The target is a bacterial WYL domain-containing protein, possibly just one domain of it: MNQIIVDAINNKKMIEFKYNGGVRIVEPHCYGISTAGNESLRAYQVDGYSSSDPKDMKLFTLSKASDISLLEKHFDGPRPEYVRGDSAMSHIYCEL

The starting antibody Fv is: VH: EVTLKESGPALVKPTQTLTLTCTFSGFSLSEPGVIVGWIRQPPGKALEWLANIYWNDKKIYNPSLKNRLTISKDTSKNQVVLTMTNMDPVDTATYYCARDLGERIDVWGQGTMVTVSS VL: DIQMTQSPSSLSASVGDRVTITCLASEDIGEVLAWYQQKPGKAPKLLIYAASNLQSGVPSRFSGSGSGTDYTLTISSLQPEDFATYYCQQYQYYRGTFGGGTKVEIK

Structure prediction before any mutation:
Amino acid sequence: MNQIIVDAINNKKMIEFKYNGGVRIVEPHCYGISTAGNESLRAYQVDGYSSSDPKDMKLFTLSKASDISLLEKHFDGPRPEYVRGDSAMSHIYCEL
Amino acid sequence: EVTLKESGPALVKPTQTLTLTCTFSGFSLSEPGVIVGWIRQPPGKALEWLANIYWNDKKIYNPSLKNRLTISKDTSKNQVVLTMTNMDPVDTATYYCARDLGERIDVWGQGTMVTVSS
Amino acid sequence: DIQMTQSPSSLSASVGDRVTITCLASEDIGEVLAWYQQKPGKAPKLLIYAASNLQSGVPSRFSGSGSGTDYTLTISSLQPEDFATYYCQQYQYYRGTFGGGTKVEIK
Repeated sequence: MNQIIVDAINNKKMIEFKYNGGVRIVEPHCYGISTAGNESLRAYQVDGYSSSDPKDMKLFTLSKASDISLLEKHFDGPRPEYVRGDSAMSHIYCEL
Repeated sequence: EVTLKESGPALVKPTQTLTLTCTFSGFSLSEPGVIVGWIRQPPGKALEWLANIYWNDKKIYNPSLKNRLTISKDTSKNQVVLTMTNMDPVDTATYYCARDLGERIDVWGQGTMVTVSS
Repeated sequence: DIQMTQSPSSLSASVGDRVTITCLASEDIGEVLAWYQQKPGKAPKLLIYAASNLQSGVPSRFSGSGSGTDYTLTISSLQPEDFATYYCQQYQYYRGTFGGGTKVEIK
């Protein structure tokens, strides 16, 4: 369990991490274990790599992430497209 | 054992509204995280996702079809209903309902063929 | 939306052949990808999820690999019962998108 991600969700702060293809800046929404058994993050990507349509609610596999850091920038709360209780998670550590 | 079964008319005339019912067993749509979805497949063509309904009544639709689709559930009957308005011959397809686990679709119904013609 | 391009659209192979099917995403899908097998007249059946996880009851000759935008389904030794159409599906977003399918015909 990564405390940086828990703190970011609880305080509505953005995080930054390196993930396949480059750096991502996201609004973390749900942190847990996926139905596939992966430590995973549902997050709205606001900036970074994959800029053709980066603003969307994505499921990230955290074993592919490195250099996870908490940013000072806050966000308003859950995006309208977020489905609370995220069905892709078999166990939720923390969510908005 | 998880099963899903689609029911509804086999033939619909153009402009009519199609109503399909998914009846399932072996799980409940009241369980947190449970999704039931609809997917269609025109003869000889690829699968196309239509809509999902979640245990907490959240609904998500294929954007290209959202003006024509409505999904609802009756948790006490283990049923999900899809309606699709203004049917056209291009909507001729096999319609599947399925249990969705949020990153994969693990159980599919057998499908029901719907033909749209005069 | 994310477009999924499968190749080839069809292929013919002999029993015992190694068969490789590819799926290209229009952007990084983070290994959140499933593969389905569909035999004529039947509903699809889940084979692989999360790019490389074998679904319970699926023969070990099926495997999945890939990352980022490029994904592969491999059948290590084709069997007669593997005649089917195979679909990939990205599910990184709430709106899962299917590829166009690859039809595998047994010679």

Numbering is sequential along each chain. Binder residues carry VH or VL, and all others belong to the target.

At the site, CDR-L3 lies along the Asp56 to Thr61 strand and reaches Val83, while CDR-L1 meets Asn20, Ser50, Ser52 and Lys64. CDR-H1 and CDR-H2 cover the Pro80 to Ser87 loop, and CDR-H3 hydrogen bonds to Thr35 and Ala36. Every outcome comes from scoring a predicted structure, so neither structures nor rankings are measured.

## Round 1: VH 34, VL 31

VH Val34Lys + VL Glu31Thr ranks lower than the starting design, which remains the template, the best design so far. VL Glu31 hydrogen bonds to Asn20 and rests against Lys64, whereas threonine only grazes Thr61 and Lys64. VH 34 hardly reaches Ser87 with either side chain. Removing an acid beside a lysine is a plausible cost, although the two mutations are not separated.

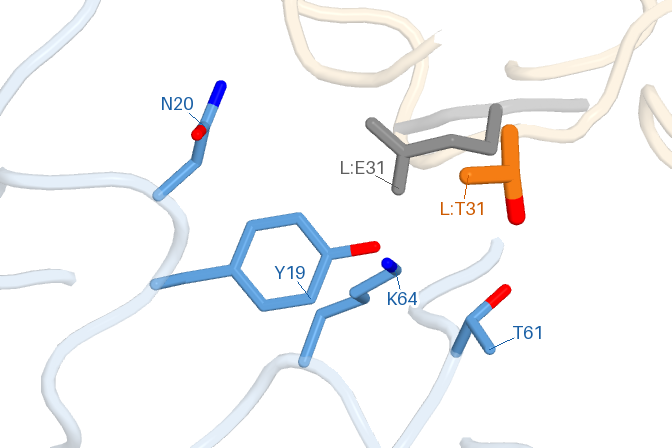
VL Glu31Thr is shown with the old side chain gray, the new one orange, and target Asn20, Thr61 and Lys64 blue. Dashes in these pictures mark polar contacts in a single prediction; the text counts only contacts that most of the models share.

## Round 2: VH 33, 60 and 101

VH Gly33Asp + VH Ile60Leu + VH Leu101Arg is a large predicted loss. Two hydrogen bonds made by the binder's backbone disappear, from VH 33 to Ser87 and from VH 101 to Thr35. The aspartate leans on Ser87 instead, while the arginine and the new leucine make only glancing contacts. VH Asn56 also loses its bond to the Arg84 backbone, suggesting that the combination unsettles the VH loops.

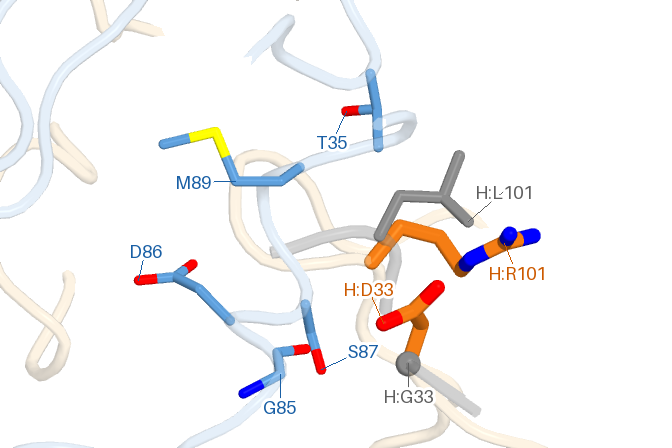
VH Gly33Asp and VH Leu101Arg appear with Thr35, Gly85, Asp86 and Ser87.

## Round 3: VH 32, VL 31 and 92

VH Pro32Arg + VL Glu31Asp + VL Gln92Phe ranks higher and becomes the template. VH Arg32 reaches Gly85, where proline had no steady contact. VL Asp31 trades the Asn20 hydrogen bond for a salt bridge with Lys64. VL Phe92 keeps the backbone pairing with Leu59 and extends the packing from Lys58 and Leu59 to Phe60, a natural partner for an aromatic ring.

Nearby, VL Glu27 gains a salt bridge to Lys58 and the VL Gly30 backbone bonds to Thr61, while VL Asp28 loses its bridge to Arg24. Any of the three mutations could contribute.

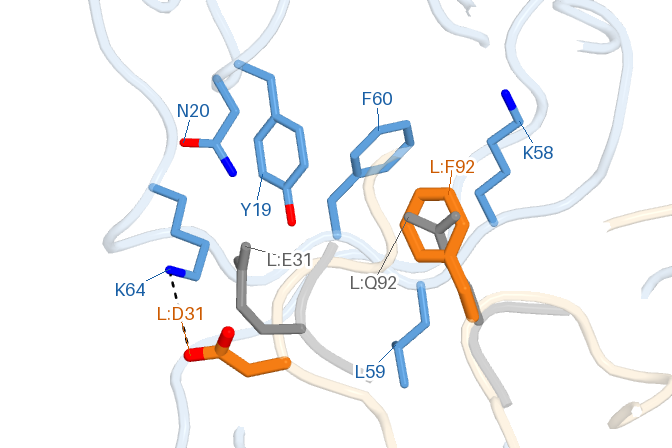
VL Gln92Phe and VL Glu31Asp are drawn with Asn20, Lys58, Leu59, Phe60 and Lys64.

## Round 4: VL 95

VL Arg95Ala gives a predicted loss and is dropped. Arginine forms a salt bridge with Asp56, and alanine makes no lasting contact in its place. Neighbouring VL Tyr94 also loses its hydrogen bond to Asp86. As a single mutation, this supports the arginine's value, probably through the charge pair.

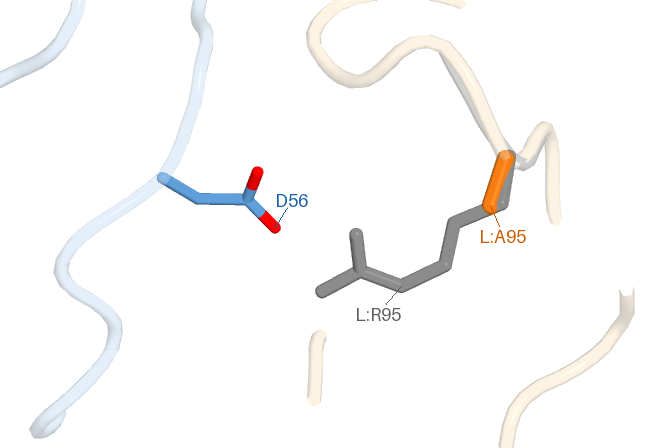
VL Arg95Ala is shown beside Asp56.

## Round 5: VH 35, VL 92

VH Ile35Val + VL Phe92Arg ranks far lower. VL Arg92 still lies along Lys58, Leu59 and Phe60, but brings positive charge close to Arg24 and Lys58, and the bridge from VL Glu27 to Lys58 goes. The smaller VH Val35 scarcely reaches Ser87, and VH Gly33 loses its backbone bond to that serine. Both repulsion and looser packing may be involved.

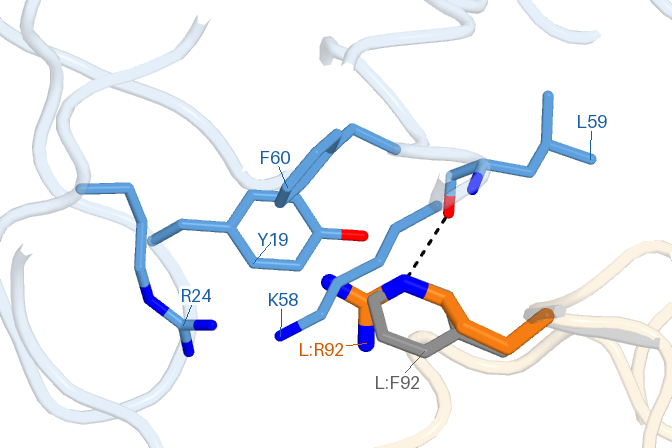
VL Phe92Arg appears among Arg24, Lys58, Leu59 and Phe60.

## Round 6: VL 27

With VL Glu27Lys, the design ranks lower. Glutamate hydrogen bonds to Ser50 and Ser52 and pairs with Lys58. Lysine instead bonds to the Ser52 backbone and lies against Pro54, and the VL Ser26 backbone lets go of Ser51. New contacts elsewhere, with Ala36 and Pro54, apparently do not compensate. A patch of hydroxyls beside a lysine seems better served by a carboxylate.

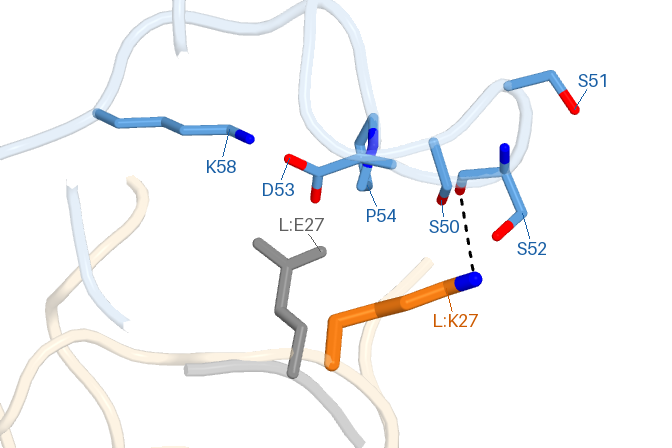
VL Glu27Lys is drawn with Ser50, Ser51, Ser52, Pro54 and Lys58.

## Round 7: VH 55, VL 32

VH Trp55Phe + VL Val32Leu brings a predicted gain, and both are carried forward. Their partners stay the same, Gly85 for VH 55 and Leu59 for VL 32. Elsewhere, VH Ile60 settles against Val83 and VL Tyr93 bonds to Ser52, while VL Glu27 loses Ser50 and Lys58 and VL Tyr94 loses its Asp86 bond. Leucine may fill the space beside Leu59 better, but the contacts do not clearly explain the gain.

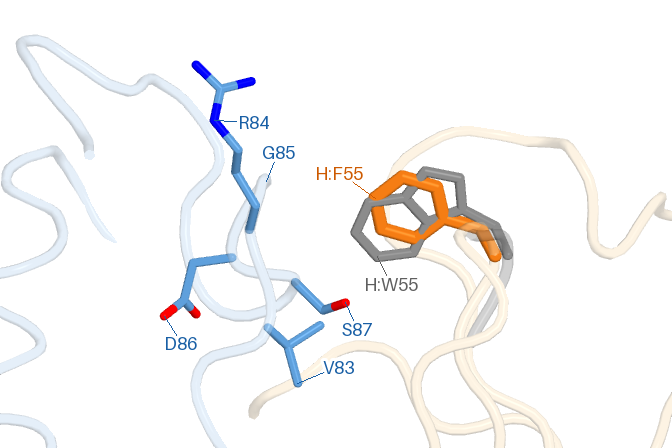
VH Trp55Phe is shown by the loop from Val83 to Ser87.

## Round 8: VH 34

VH Val34Met ranks about level, so the template keeps valine. Both side chains merely brush Ser87. The position seems peripheral to the interface, with little for a longer hydrophobic residue to pick up.

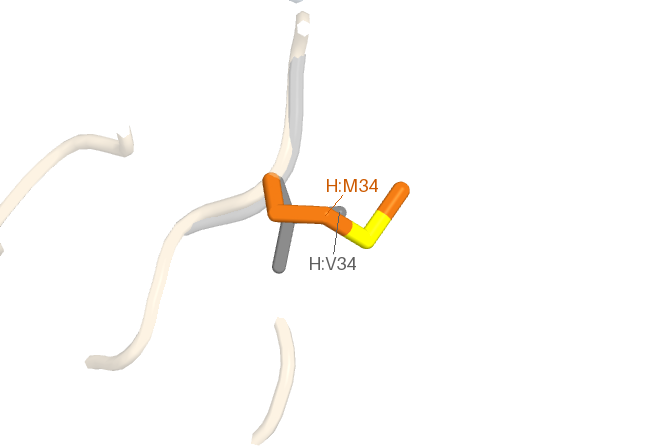
VH Val34Met is shown with no target residue near enough to draw.

## Round 9: VL 91 to 93

VL Tyr91His + VL Phe92Asp + VL Tyr93Ile comes out as a predicted loss. VL 91 gives up its faint contact with Leu59. VL Asp92 keeps the backbone pairing and gains a salt bridge to Lys58, but stops packing against Leu59 and Phe60. VL Ile93 holds on to Asp56 without the tyrosine's Ser52 and Lys58 contacts. The new charge pair may not repay the lost hydrophobic packing, though this round alone cannot assign the cause.

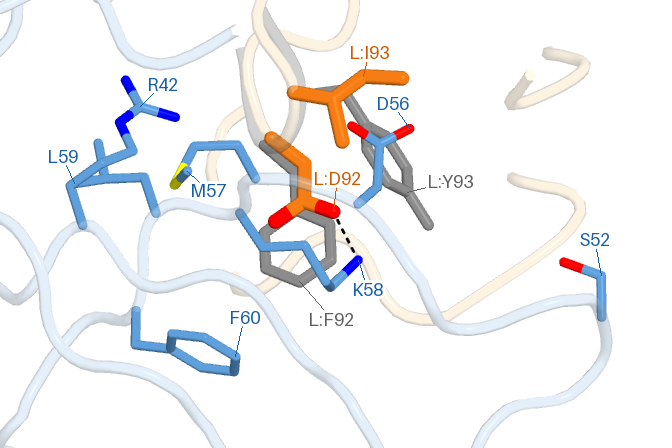
VL Phe92Asp and VL Tyr93Ile appear with Arg42, Ser52 and Asp56 through Phe60.

## Round 10: VL 27

VL Glu27Asn ranks below the template. The glutamate's hydrogen bond to Ser52 gives way to contact with Pro54, and the bonds from VL Ser26 to Ser51 and VL Tyr93 to Ser52 vanish too. A neutral amide thus behaves much like lysine did, suggesting that glutamate's reach, its charge or both help hold this serine-rich loop.

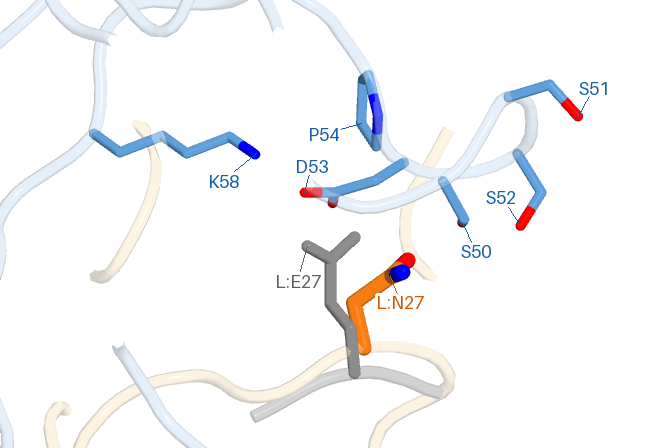
VL Glu27Asn is shown near Ser51, Ser52, Pro54 and Lys58.

## Round 11: VL 93

On its own, VL Tyr93Ile ranks higher and joins the template. Isoleucine keeps the packing against Asp56 while giving up the Ser52 bond and the Lys58 contact. VL Glu27 regains its salt bridge with Lys58, perhaps because the bulky ring is gone. The gain comes despite VL Asp1 now sitting near the like-charged Asp56 and VH Ile60 easing off Val83. It also points to VL 91, VL 92 or both as the source of the loss in round 9.

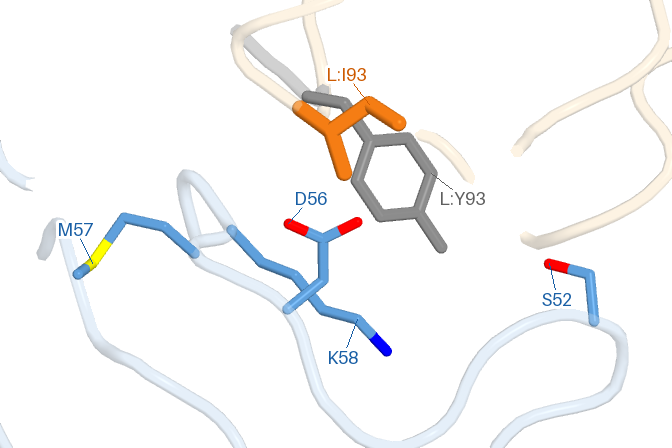
VL Tyr93Ile is drawn with Ser52, Asp56, Met57 and Lys58.

## Round 12: VL 30

VL Gly30Val produces a large predicted loss. Glycine's backbone hydrogen bonds to Thr61. Valine loses that bond and presses against Tyr19, Thr61 and Lys64, while VL Asp31 stops packing against Lys64. The added side chain probably disturbs how the loop sits, so more contact need not mean a better fit.

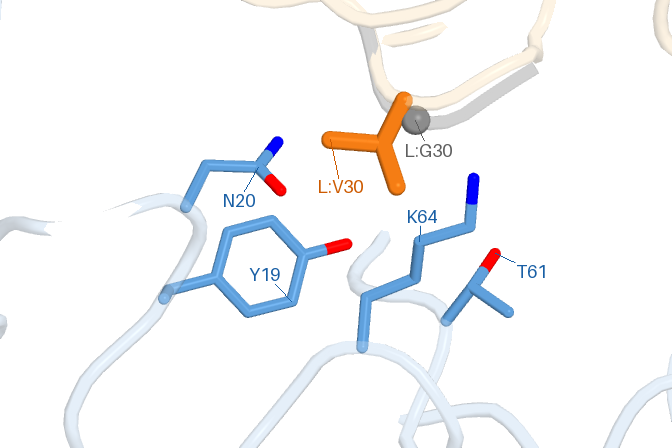
VL Gly30Val appears among Tyr19, Asn20, Thr61 and Lys64.

## Round 13: VL 31 and 93

VL Asp31Glu + VL Ile93Tyr, which restores two starting residues, ranks far lower. VL Glu31 keeps the salt bridge to Lys64 but not the packing. VL Tyr93 recovers Ser52 and Lys58, and again the bridge from VL Glu27 to Lys58 breaks. VH Glu103 also loses a bond to the Thr35 backbone. Undoing round 11 probably explains part of the drop, and its size hints that the shorter acid at VL 31 matters too.

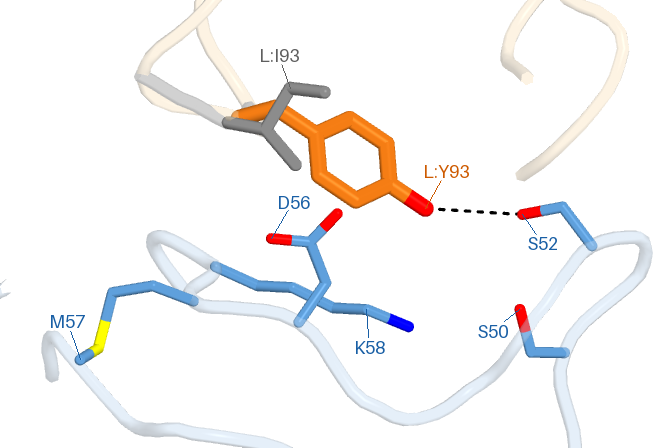
VL Ile93Tyr is shown with Ser50, Ser52, Asp56 and Lys58.

## Round 14: VL 30

VL Gly30Leu is a predicted loss, though a smaller one than valine's. Leucine preserves the backbone bond to Thr61 and contacts Tyr19 and Phe60, so that bond cannot be the whole story. VL Asp28 loses its packing against Asn20, as does VL Asp31 against Lys64. Both replacements for glycine disturb VL Asp31, which suggests that bulk here comes at the neighbours' expense.

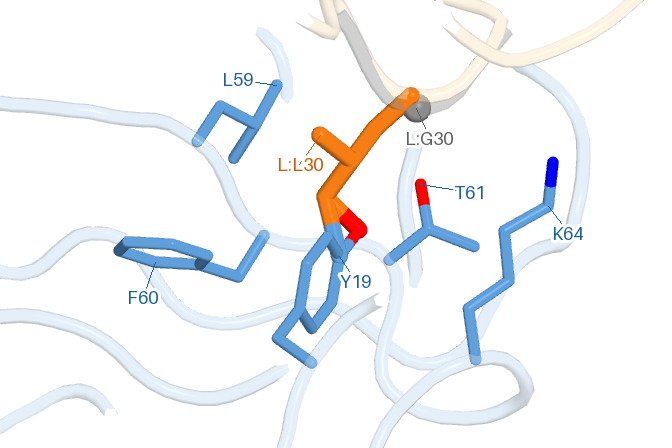
VL Gly30Leu is drawn with Tyr19, Phe60, Thr61 and Lys64.

## Round 15: VH 101

VH Leu101His leaves the ranking essentially unchanged and is not kept. In this template, leucine only skims Thr35 and Ser87. Histidine does the same and adds a light touch on Ala88, with no new hydrogen bond, so there seems little to choose between them.

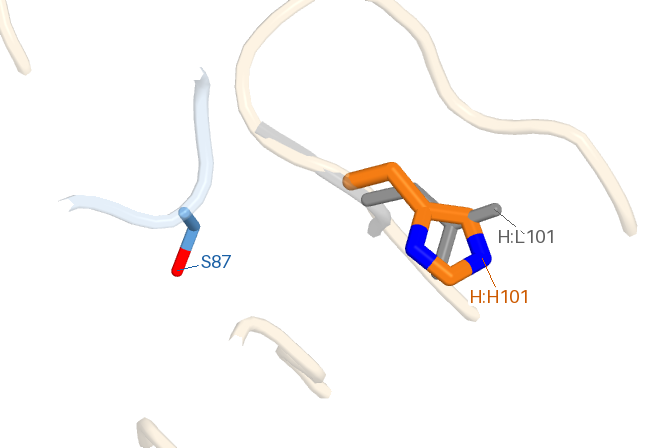
VH Leu101His appears beside Ser87.

## Round 16: VH 102

VH Gly102Asp ranks far below the template. Glycine makes only slight contact with Ser87 and Ala88. With aspartate, the complex cannot be modelled reliably, so there are no new contacts to interpret. The loop may lack room for a charged side chain, or need a backbone shape that glycine allows.

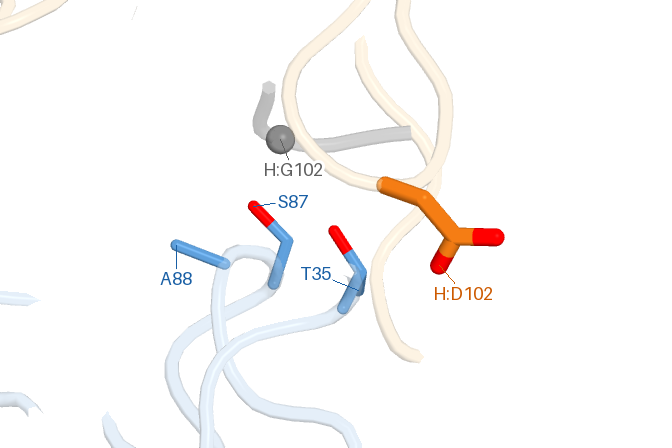
VH Gly102Asp is shown with Thr35, Ser87 and Ala88.

## The resulting design

The best design overall is the round 11 template: VH: EVTLKESGPALVKPTQTLTLTCTFSGFSLSERGVIVGWIRQPPGKALEWLANIYFNDKKIYNPSLKNRLTISKDTSKNQVVLTMTNMDPVDTATYYCARDLGERIDVWGQGTMVTVSS VL: DIQMTQSPSSLSASVGDRVTITCLASEDIGDLLAWYQQKPGKAPKLLIYAASNLQSGVPSRFSGSGSGTDYTLTISSLQPEDFATYYCQQYFIYRGTFGGGTKVEIK

It carries VH Pro32Arg + VH Trp55Phe + VL Glu31Asp + VL Val32Leu + VL Gln92Phe + VL Tyr93Ile. It ranks far higher than the start, with a confidently predicted interface in which VH Arg32 hydrogen bonds to the backbones of Gly85, Asp86 and Met89.

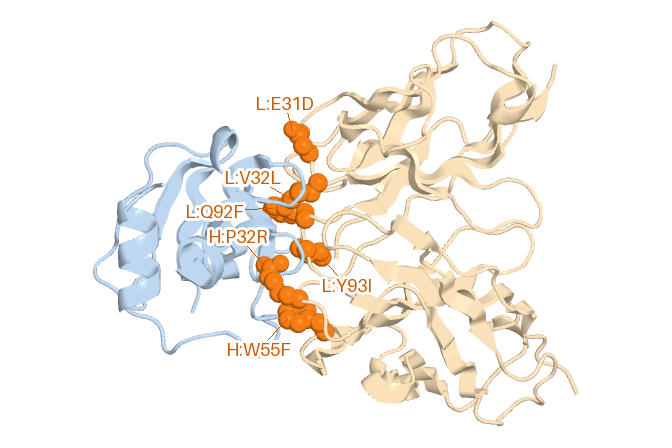
The whole final complex has the target in pale blue, the binder in pale orange, and side chains that differ from the start as orange spheres.

## What this target wants

Along the Asp56 to Thr61 strand, the predictions favor hydrophobic packing: VL Phe92 against Leu59 and Phe60, VL Leu32 against Leu59, and isoleucine over tyrosine at VL 93. Around it they favor complementary charges, with VL Glu27 at Lys58 and the serine loop, VL Asp31 at Lys64, and VL Arg95 at Asp56.

On the Pro80 to Met89 loop, the favored design places aromatic rings against Val83 (VH Tyr54, VL Tyr94) and Gly85 (VH Phe55), and hydrogen bond donors such as VH Arg32 against the backbone. VH Glu103 and VH Arg104 hold Thr35. None of these is tested individually.

The predictions argue against bulk at VL Gly30, aspartate at VH Gly102, and removing the charge at VL 27 or VL 95. Charged residues at VL 92 and changes that cost VH Gly33 its bond to Ser87 also look worth avoiding, although that evidence comes only from combined mutations.